# Mutating a 64-residue minibinder against an ImmA/IrrE family metallo-endopeptidase

The target is an ImmA/IrrE family metallo-endopeptidase from Apilactobacillus, possibly a single domain of a longer protein. Its HEXXH motif (His57, Glu58 and His61 here) is the classic zinc-binding signature of metallopeptidases.

Target sequence: MYNDILKDLLNYAFDHGIGIETVHANMNTPCLVLNNKKLIVLNLNWNKSQIPFALSHEIAHIINEDDIQLYRSNSCNYKLSFEYNANFRALNILIPIYLKKCEYTMDNISPLMDQLKIPNSLINETKQITSKYIQKDC

The site combines a strand carrying target Leu32, Val33 and Leu34, a loop running from Ala25 to Cys31, and helical residues including Glu58, His61, Ile68 and Arg72. It therefore offers greasy patches, exposed backbone, acidic spots at Glu21 and Glu58, and basic ones at Lys37 and Arg72.

The binder is a minibinder: an N-terminal segment with a short strand, followed by two helices. Its strand pairs with target Val33, and helix 1 runs past the loop and strands.

Starting binder sequence: NSNGPLTVYLSGPLTPEQVEDNKRIAKRIMRRLKKEELGDEVDFDEVDREVDKAIDEAVEALKQ

Predicted structure:
């Protein structure tokens, strides 16, 4: 299940022209993004940030074309906006992938969030986006 | 084309050891990509300086 989700996430990246290079670095060295090359460098030993959400977040930054000059400004508001938009996009990428692989009911969002490694701070956004992708009753 | 200046995004604060790891990794990757693009005209010292600058700028942006 986890490997199938990761495979679909990698295919999503490739379909958007995003390359992924894998490396084995120190356990705490997070992913880096070479923005103008559309390349994510994924450290396979990285256990502080959890795949698949962490990878979908980096993919989202590339797809959103986040302005690195505005991100590097001293304005906290631009940084917060880029991160929120990246989180929101990441959920819209990842949740449909999960739902194709797993049966889900609206009773409990915790298994979805635990398997995808979604931060608890995004629980409301996760519920909202999951409802969007589940076929709604009229 | 991806001929613009190298920009790097980092997802969180890094220790000095993690910064050096990222520089080493990025240099290896960028040397390969630039060699494929430019062939024998590639200047690896310039590639390394570009990587160092891009990562140092990304680290500085995380402090803000």
């Amino acid at each position: 299940m986890y490997n199938d989700i990761l495979k679909d996430l990698l295919n999503y990246a490739f379909d958007h022209g995003i390359g992924i290079e894998t490396v084995h670095a120190n356990m705490n060295t997070p992913c880096l993004v070479l923005n103008n090359k559309k390349l994510i460098v994924l450290n396979l030993n990285w256990n502080k940030s959890q795949i698949p959400f962490a990878l979908s977040h980096e993919i989202a930054h590339i797809i959103n074309e986040d302005d690195i000059q505005l991100y590097r400004s001293n304005s906290c508001n631009y940084k917060l906006s880029f991160e929120y938009n990246a989180n929101f996009r990441a959920l819209n990428i990842l949740i449909p992938i999960y739902l194709k692989k797993c049966e889900y009911t609206m009773d409990n969002i915790s298994p979805l969030m635990d398997q995808l490694k979604i931060p608890n701070s995004l629980i409301n956004e996760t519920k909202q986006i999951t409802s969007k992708y589940i076929q709604k009753d009229c | 084309n991806s001929n613009g200046p190298l920009t790097v995004y980092l997802s969180g604060p890094l220790t000095p050891e993690q910064v050096e790891d990222n520089k080493r990794i990025a240099k290896r990757i960028m040397r390969r990509l630039k060699k494929e693009e430019l062939g024998d005209e590639v200047d690896f010292d310039e590639v390394d300086r570009e990587v160092d600058k891009a990562i140092d700028e990304a680290v500085e942006a995380l402090k803000q």

Nothing here was measured in a lab: the structures are predictions, and each effect was called from how a structure prediction model scored the interface. Each variant was built on the running best at that point.

## 1. Leu10Val, Glu57Thr and Ala58Trp

Binder Leu10, in the strand, sat only loosely near target Leu32. On helix 2, Glu57 formed a salt bridge with target Arg72, while Ala58 was just within reach of that same arginine.

Together the three mutations were predicted to be tolerated, with no clear change in binding, and the starting design remained the running best. Val10 touched target Pro30 and Leu32, Thr57 rested against Arg72, and Trp58 reached Ile68. These new contacts probably offset the lost salt bridge, since threonine has no charge to offer Arg72.

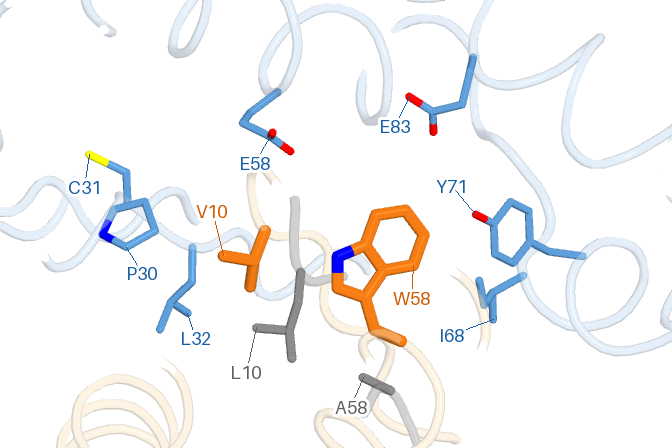
Leu10Val and Ala58Trp, with the old side chains in gray, the new ones in orange and target residues including Pro30, Leu32, Glu58 and Ile68 in blue. Here and below, any dashes link polar atoms that lie close in one sampled model; the discussion ignores those that don't recur across predictions.

## 2. Ala54Leu

Binder Ala54 is on helix 2, where its small side chain came only marginally close to target Arg72.

This mutation was predicted to impair binding, so it was not kept. The model could not place the variant with confidence, which leaves no new contacts to read. The likely problem is size: leucine is much bulkier than alanine.

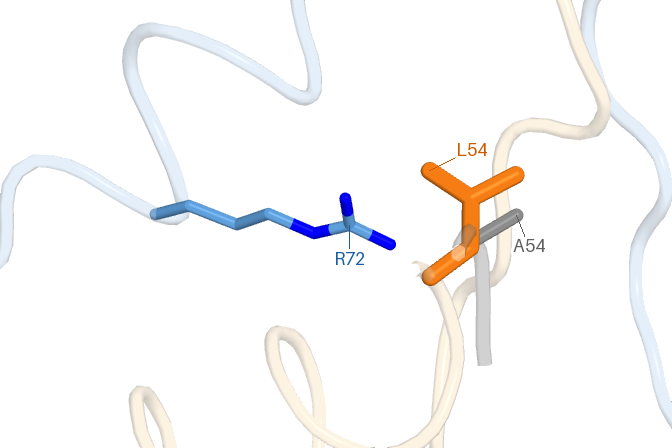
Ala54Leu beside target Arg72.

## 3. Leu6Asn

Binder Leu6 sits in the N-terminal loop, where it lay against target Leu34, one greasy side chain on another.

The swap was predicted to impair binding, and the running best was unchanged. No reliable position for Asn6 came out of the model. A polar amide is probably a poor partner for Leu34, and this variant tested that position alone.

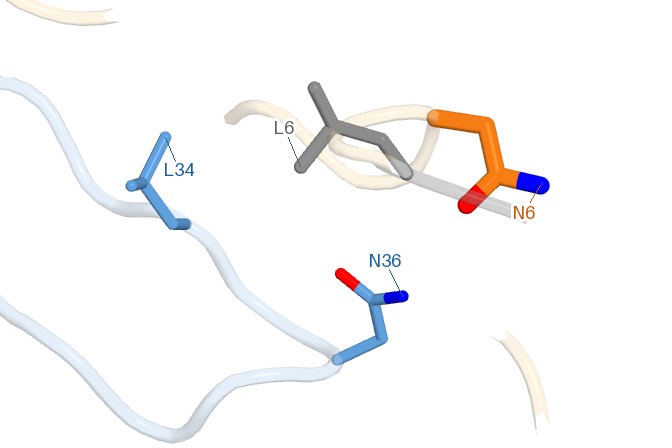
Leu6Asn laid onto the earlier design's pose, with target Leu34 and Asn36.

## 4. Val8Ile and Ala58Ile

Binder Val8, in the strand, contributed a backbone hydrogen bond to target Arg72. Ala58, on helix 2, approached the same arginine without firm contact.

The pair was predicted to impair binding and was dropped. The predicted complex was too uncertain to show what either isoleucine did. Both mutations add bulk, which may have been hard to fit, but the much larger Trp58 was tolerated in an earlier combination, so size at position 58 is not an obvious culprit. The two effects cannot be separated.

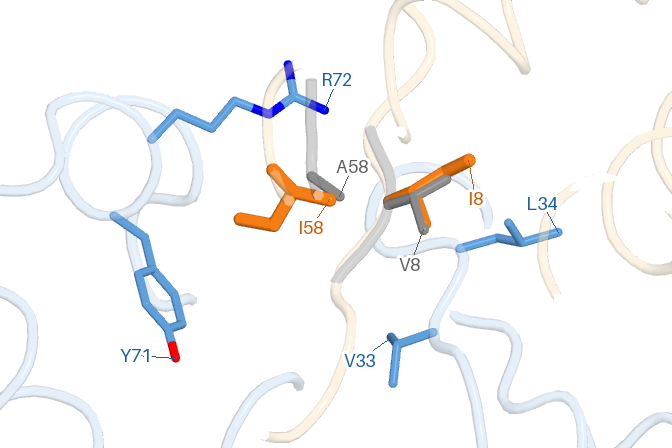
Val8Ile and Ala58Ile near target Val33, Leu34, Tyr71 and Arg72.

## 5. Gly4Thr

Binder Gly4 is in the N-terminal loop and used its backbone to hydrogen bond with target Asn36.

The mutation was predicted to be tolerated, leaving binding about where it was, and it was not carried forward. Thr4 kept the backbone hydrogen bond to Asn36, and neighboring binder Thr7 came into contact with target Asn35. Because the glycine's contribution came from backbone, a modest side chain probably had little to disturb.

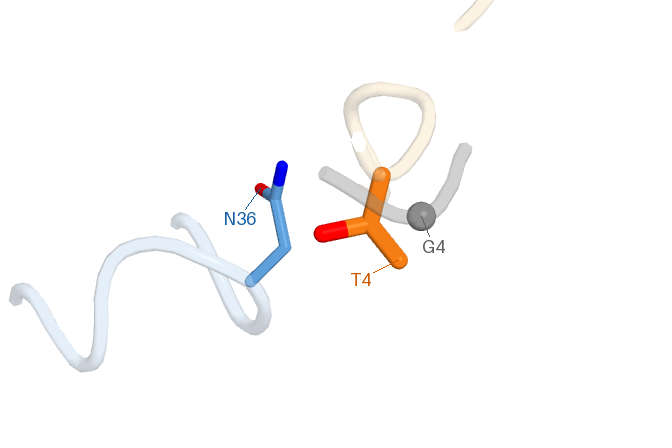
Gly4Thr next to target Asn36.

## 6. Leu6Arg, Leu14Ile and Glu17Asn

Three binder residues changed here. Leu6 lay against target Leu34, Leu14 in a loop covered target Pro30, and Glu17 at the start of helix 1 hydrogen bonded with target Asn26.

The combination was predicted to impair binding, and none of it was retained. The model gave no dependable placement for the new side chains. Putting a charged arginine opposite greasy Leu34 is a plausible cause, but the other two mutations could have contributed.

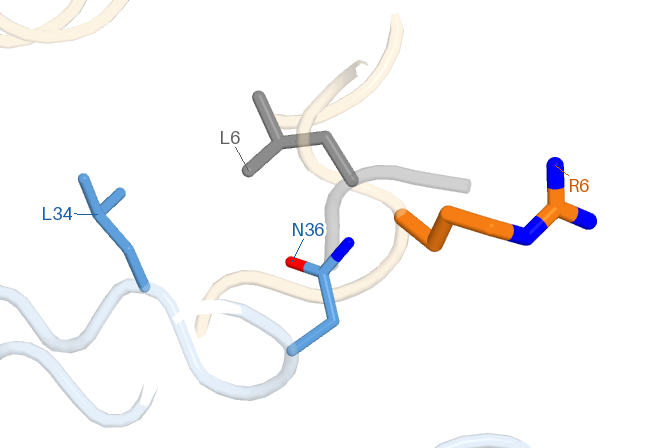
Leu6Arg laid onto the earlier design's pose, with target Leu34 and Asn36.

## 7. Gln64Ala

Binder Gln64 is the C-terminal residue, at the margin of the interface, with only slight contact to target Asn74 and Lys79.

Trimming it was predicted to be tolerated, with binding essentially unchanged, and the running best stayed as it was. Ala64 had the same faint contacts with Asn74 and Lys79. The glutamine side chain probably contributed little there.

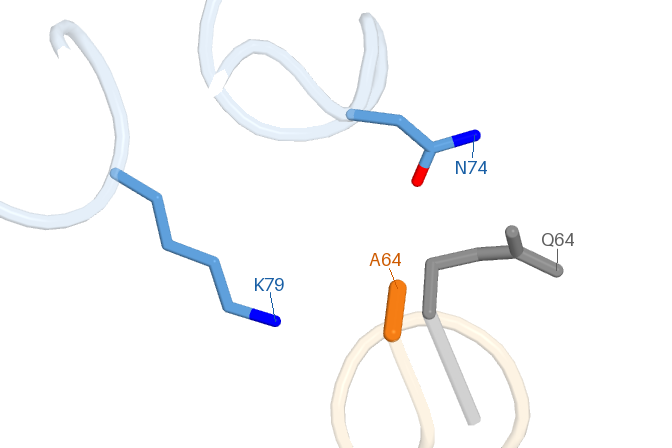
Gln64Ala near target Asn74 and Lys79.

## 8. Leu6Met, Leu14Phe and Arg28Asn

Binder Leu6 and Leu14 were again in contact with target Leu34 and Pro30, respectively. Arg28, on helix 1, only skirted target Val23.

This variant was predicted to impair binding and was set aside. Its pose was too uncertain to interpret. Met6 and Phe14 are both still hydrophobic, so loss of greasy character does not explain the result at those positions. Which mutation did the harm remains open.

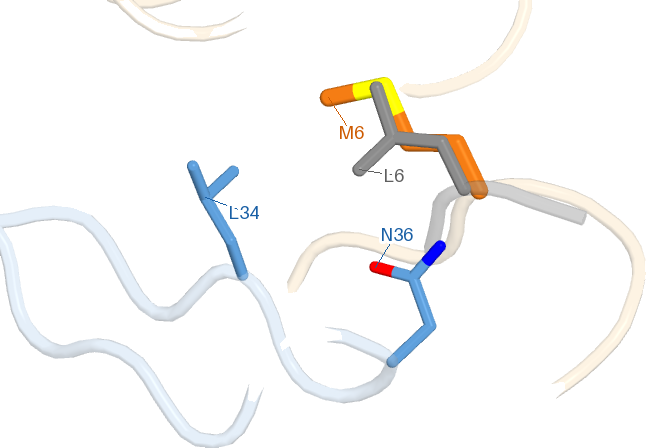
Leu6Met near target Leu34 and Asn36.

## 9. Tyr9Arg

Binder Tyr9, in the strand, was a busy residue. Its backbone paired with target Val33, while its side chain touched Val33, Glu58, His61 and Tyr71 and hydrogen bonded with Glu83.

The mutation was predicted to improve binding by a large margin, and Arg9 entered the running best. The backbone pairing with Val33 survived, as did contact with Val33 and His61. The contacts with Tyr71 and Glu83 were gone, but Arg9 gained a hydrogen bond to target Asn35 and a salt bridge with Glu58. Matching a positive side chain to the acidic Glu58 is the likely reason, and no other mutation shares the credit.

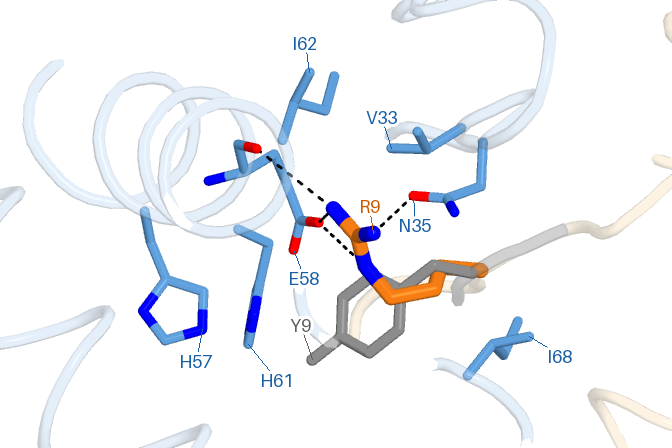
Tyr9Arg among target residues including Val33, Asn35, Glu58 and His61.

## 10. Pro5His and Leu33Lys

Binder Pro5, in the N-terminal loop, made a backbone hydrogen bond to target Asn36. Leu33, on helix 1, was only loosely near target Leu39.

The pair was predicted to impair binding, so the running best kept both original residues. His5 preserved the backbone hydrogen bond, and Lys33 even formed a salt bridge with target Glu21 and touched Leu39. Binder Met30, however, lost its contact with target Lys37. On balance the contacts do not explain the decline, a reminder that a new salt bridge does not guarantee a better prediction.

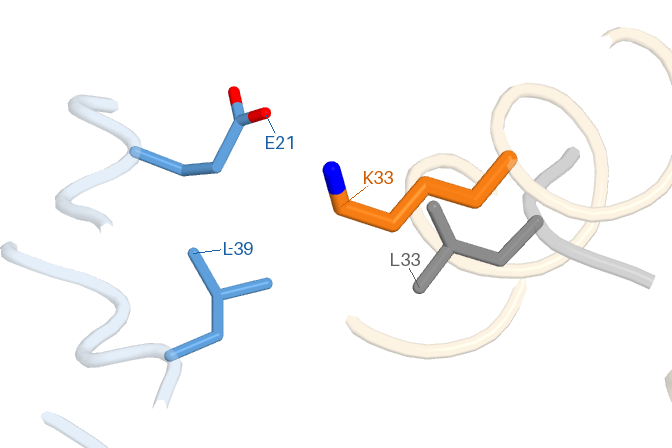
Leu33Lys near target Glu21 and Leu39.

## 11. Gly4Thr, Val8Trp and Glu17Gln

Binder Gly4 and Val8 supplied backbone hydrogen bonds to target Asn36 and Arg72, respectively. Glu17 was by now only weakly associated with target Asn26.

Together these mutations were predicted to be strongly damaging, and all three were discarded. Trp8 spread over target Leu32, Val33 and Leu34 and kept the backbone bond to Arg72. Elsewhere, Thr4 lost its firm bond to Asn36, Arg9 lost its hydrogen bond to Asn35, and Met30 came away from Leu34 and Lys37. The bulky tryptophan may have pushed its neighbors out of place, though the variant does not isolate it.

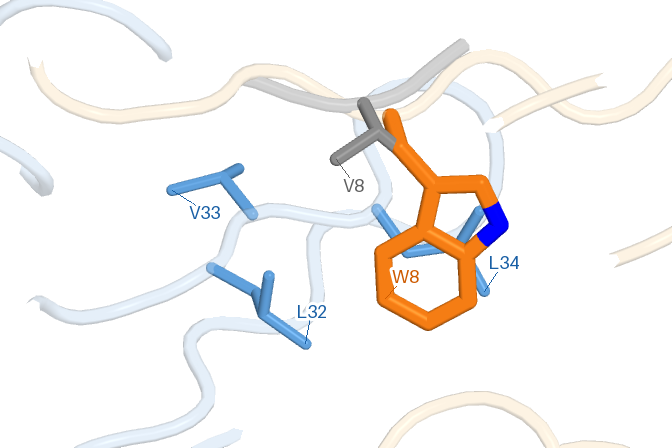
Val8Trp over target Leu32, Val33 and Leu34.

## 12. Leu6Tyr and Ala58Ile

In the running best, binder Leu6 had only light contact with target Leu34 and Asn36, and Ala58 likewise with Arg72.

The double mutation was predicted to impair binding severely, and neither change was kept. With no trustworthy pose, the contacts cannot explain the loss. Tyrosine is larger and more polar than leucine, which may have suited this spot poorly, but Ile58 could share the blame.

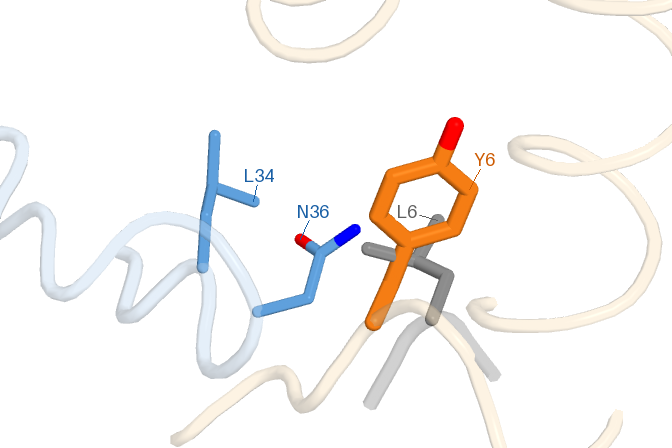
Leu6Tyr near target Leu34 and Asn36.

## 13. Thr7Ile, Asn22Tyr and Leu33Ile

Binder Thr7, in the N-terminal loop, made backbone hydrogen bonds with target Asn35 and Asn36, added a side-chain hydrogen bond to the backbone of Asn36, and touched Ile68. Asn22, on helix 1, lay against target Leu32, and Leu33, further along that helix, hovered near Leu39.

The set was predicted to be advantageous, and all three mutations joined the running best. Ile7 kept the backbone bonds and the Ile68 contact, gave up the side-chain hydrogen bond and gained contact with Asn35. Tyr22 covered target Thr29, Pro30, Cys31 and Leu32, and its side chain hydrogen bonded to the backbone of Pro30. Ile33 stayed loosely placed. The broad aromatic surface of Tyr22 probably helped, but the three effects were never separated.

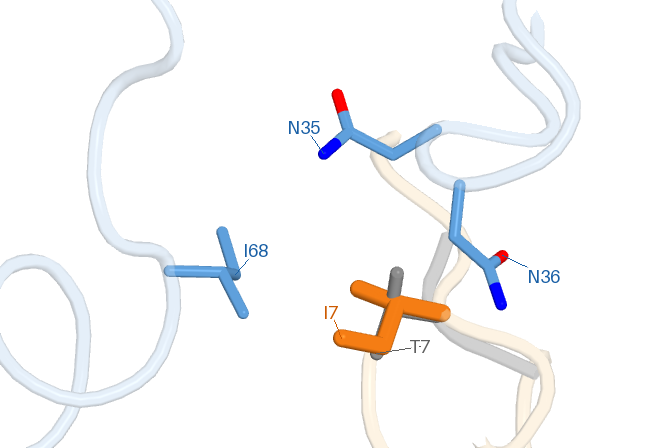
Thr7Ile near target Asn35, Asn36 and Ile68.

## 14. Arg9Tyr and Ser11Tyr

Binder Arg9 held its salt bridge with target Glu58 and its hydrogen bond to Asn35. Ser11, just after the strand, bonded to the backbone of target Cys31 through both its own backbone and its side chain, and also touched Glu58.

The pair was predicted to be severely damaging, and the running best retained Arg9 and Ser11. The model did not settle on a believable arrangement for either tyrosine. Tyr9 cannot replace arginine's positive charge beside Glu58, which probably accounts for part of the loss, while the share due to bulky Tyr11 is unknown.

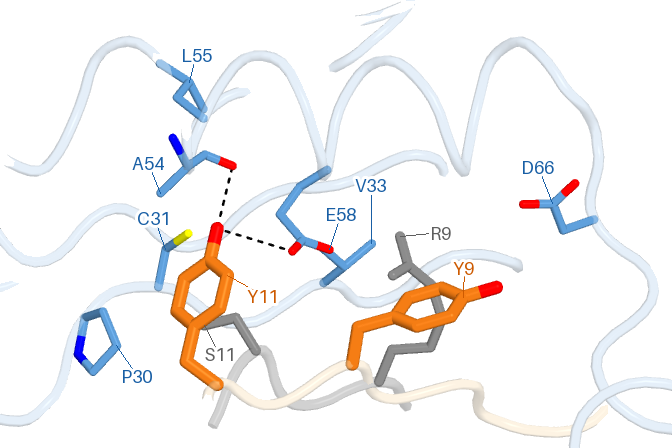
Arg9Tyr and Ser11Tyr near target residues including Cys31, Val33 and Glu58.

## 15. Leu10Glu and Gln18Met

Binder Leu10, in the strand, now lay firmly against target Leu32. Gln18, on helix 1, touched target Thr29 and hydrogen bonded with it.

This combination was predicted to be strongly damaging and was rejected. Neither new side chain could be positioned reliably. The mutations put a charge where a greasy contact had been and a greasy group where a hydrogen bond had been. Either mismatch could be responsible.

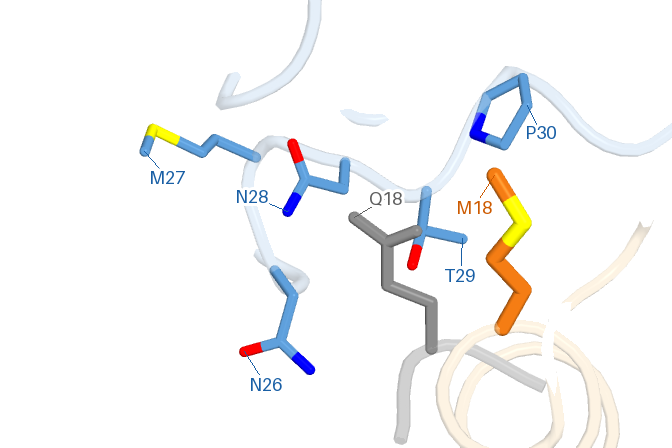
Gln18Met near target Asn26, Met27, Asn28, Thr29 and Pro30.

## 16. Val8Ala and Asp21Ala

Binder Val8 rested on target Leu32 and made its backbone hydrogen bond to Arg72. Asp21, on helix 1, touched target Asn26 and hydrogen bonded with it.

Cutting both back to alanine was predicted to impair binding, so both originals stayed. Ala8 kept the backbone bond but lost the Leu32 contact, and Ala21 had no lasting contact with the target. Binder Arg9 and Ser11 also lost their contacts with target Asn35 and Cys31. Removing side chains that were in use likely explains the decline, though not how it divides between the two positions.

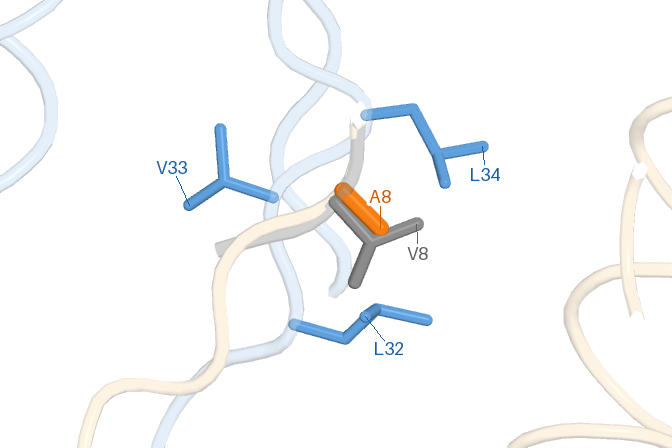
Val8Ala near target Leu32, Val33 and Leu34.

## 17. Met30Ile

Binder Met30, on helix 1, bridged two target residues, Leu34 and Lys37.

The mutation was predicted to impair binding, and methionine was kept. Ile30 still touched Leu34 but no longer reached Lys37, and binder Leu6 lost its own contact with Leu34. Ser2 picked up a contact with Lys37, evidently not enough to compensate. Isoleucine's shorter side chain is the probable reason, and here the mutation stood alone.

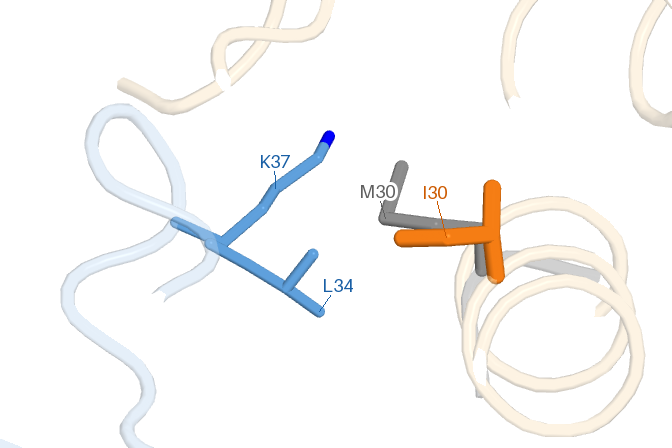
Met30Ile near target Leu34 and Lys37.

## 18. Ser2Pro and Lys53Arg

Binder Ser2, near the N-terminus, made a backbone hydrogen bond to target Lys37. Lys53, on helix 2, had no stable contact with the target.

The pair was predicted to improve binding, and both mutations were carried into the running best. Pro2 kept the backbone bond to Lys37, and Arg53 remained without a stable contact. The listed contacts therefore do not explain the gain, and neither mutation can be credited separately.

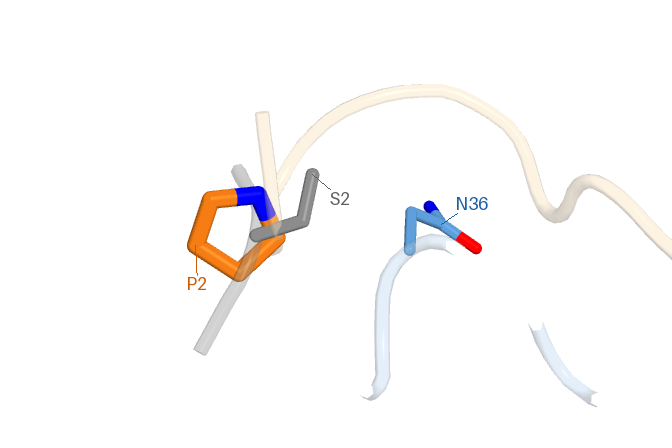
Ser2Pro near target Asn36.

## The best design and what this target wants

That variant was the overall best, predicted to bind far better than the starting design. It carries Ser2Pro, Thr7Ile, Tyr9Arg, Asn22Tyr, Leu33Ile and Lys53Arg.

Best binder sequence: NPNGPLIVRLSGPLTPEQVEDYKRIAKRIMRRIKKEELGDEVDFDEVDREVDRAIDEAVEALKQ

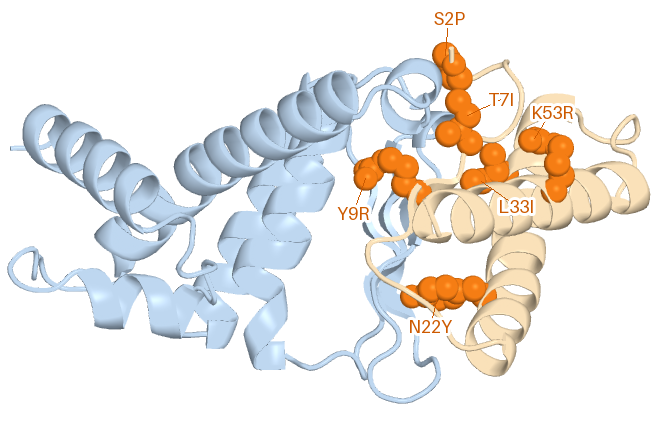
The whole best complex, with the target in pale blue, the binder in pale orange and the side chains that differ from the start as orange spheres.

The clearest lesson is at position 9. The predictions favor a strand residue whose backbone pairs with target Val33 and whose positive side chain meets Glu58 and Asn35. Arginine did this, and its benefit was isolated.

Around it, the predictions favor modest hydrophobic side chains. Leu6 faces Leu34, and every replacement tried there went with a worse prediction, though only asparagine was tested alone. Val8 and Leu10 sit on Leu32. Larger or smaller residues at position 8 appeared only in losing combinations, while position 10 accepted valine within a tolerated set but not glutamate within a damaging one. The backbone hydrogen bonds from the N-terminal segment to Asn35, Asn36 and Lys37 also look worth preserving.

On helix 1, Met30 should stay long and flexible enough to span Leu34 and Lys37. An aromatic residue at position 22 looks promising over Thr29 to Leu32, with the caution that Tyr22 arrived alongside two other mutations. Polar Gln18 and Asp21 suit the neighboring loop, and Arg32 pairs with acidic Glu21.

What to avoid, on these predictions, is polarity opposite Leu34, extra bulk at Ala54 and, more tentatively, charge opposite Leu32. The far C-terminus matters little. Lys34 still sits near the like-charged target Lys37, so a neutral or acidic residue there would be a reasonable, untested idea.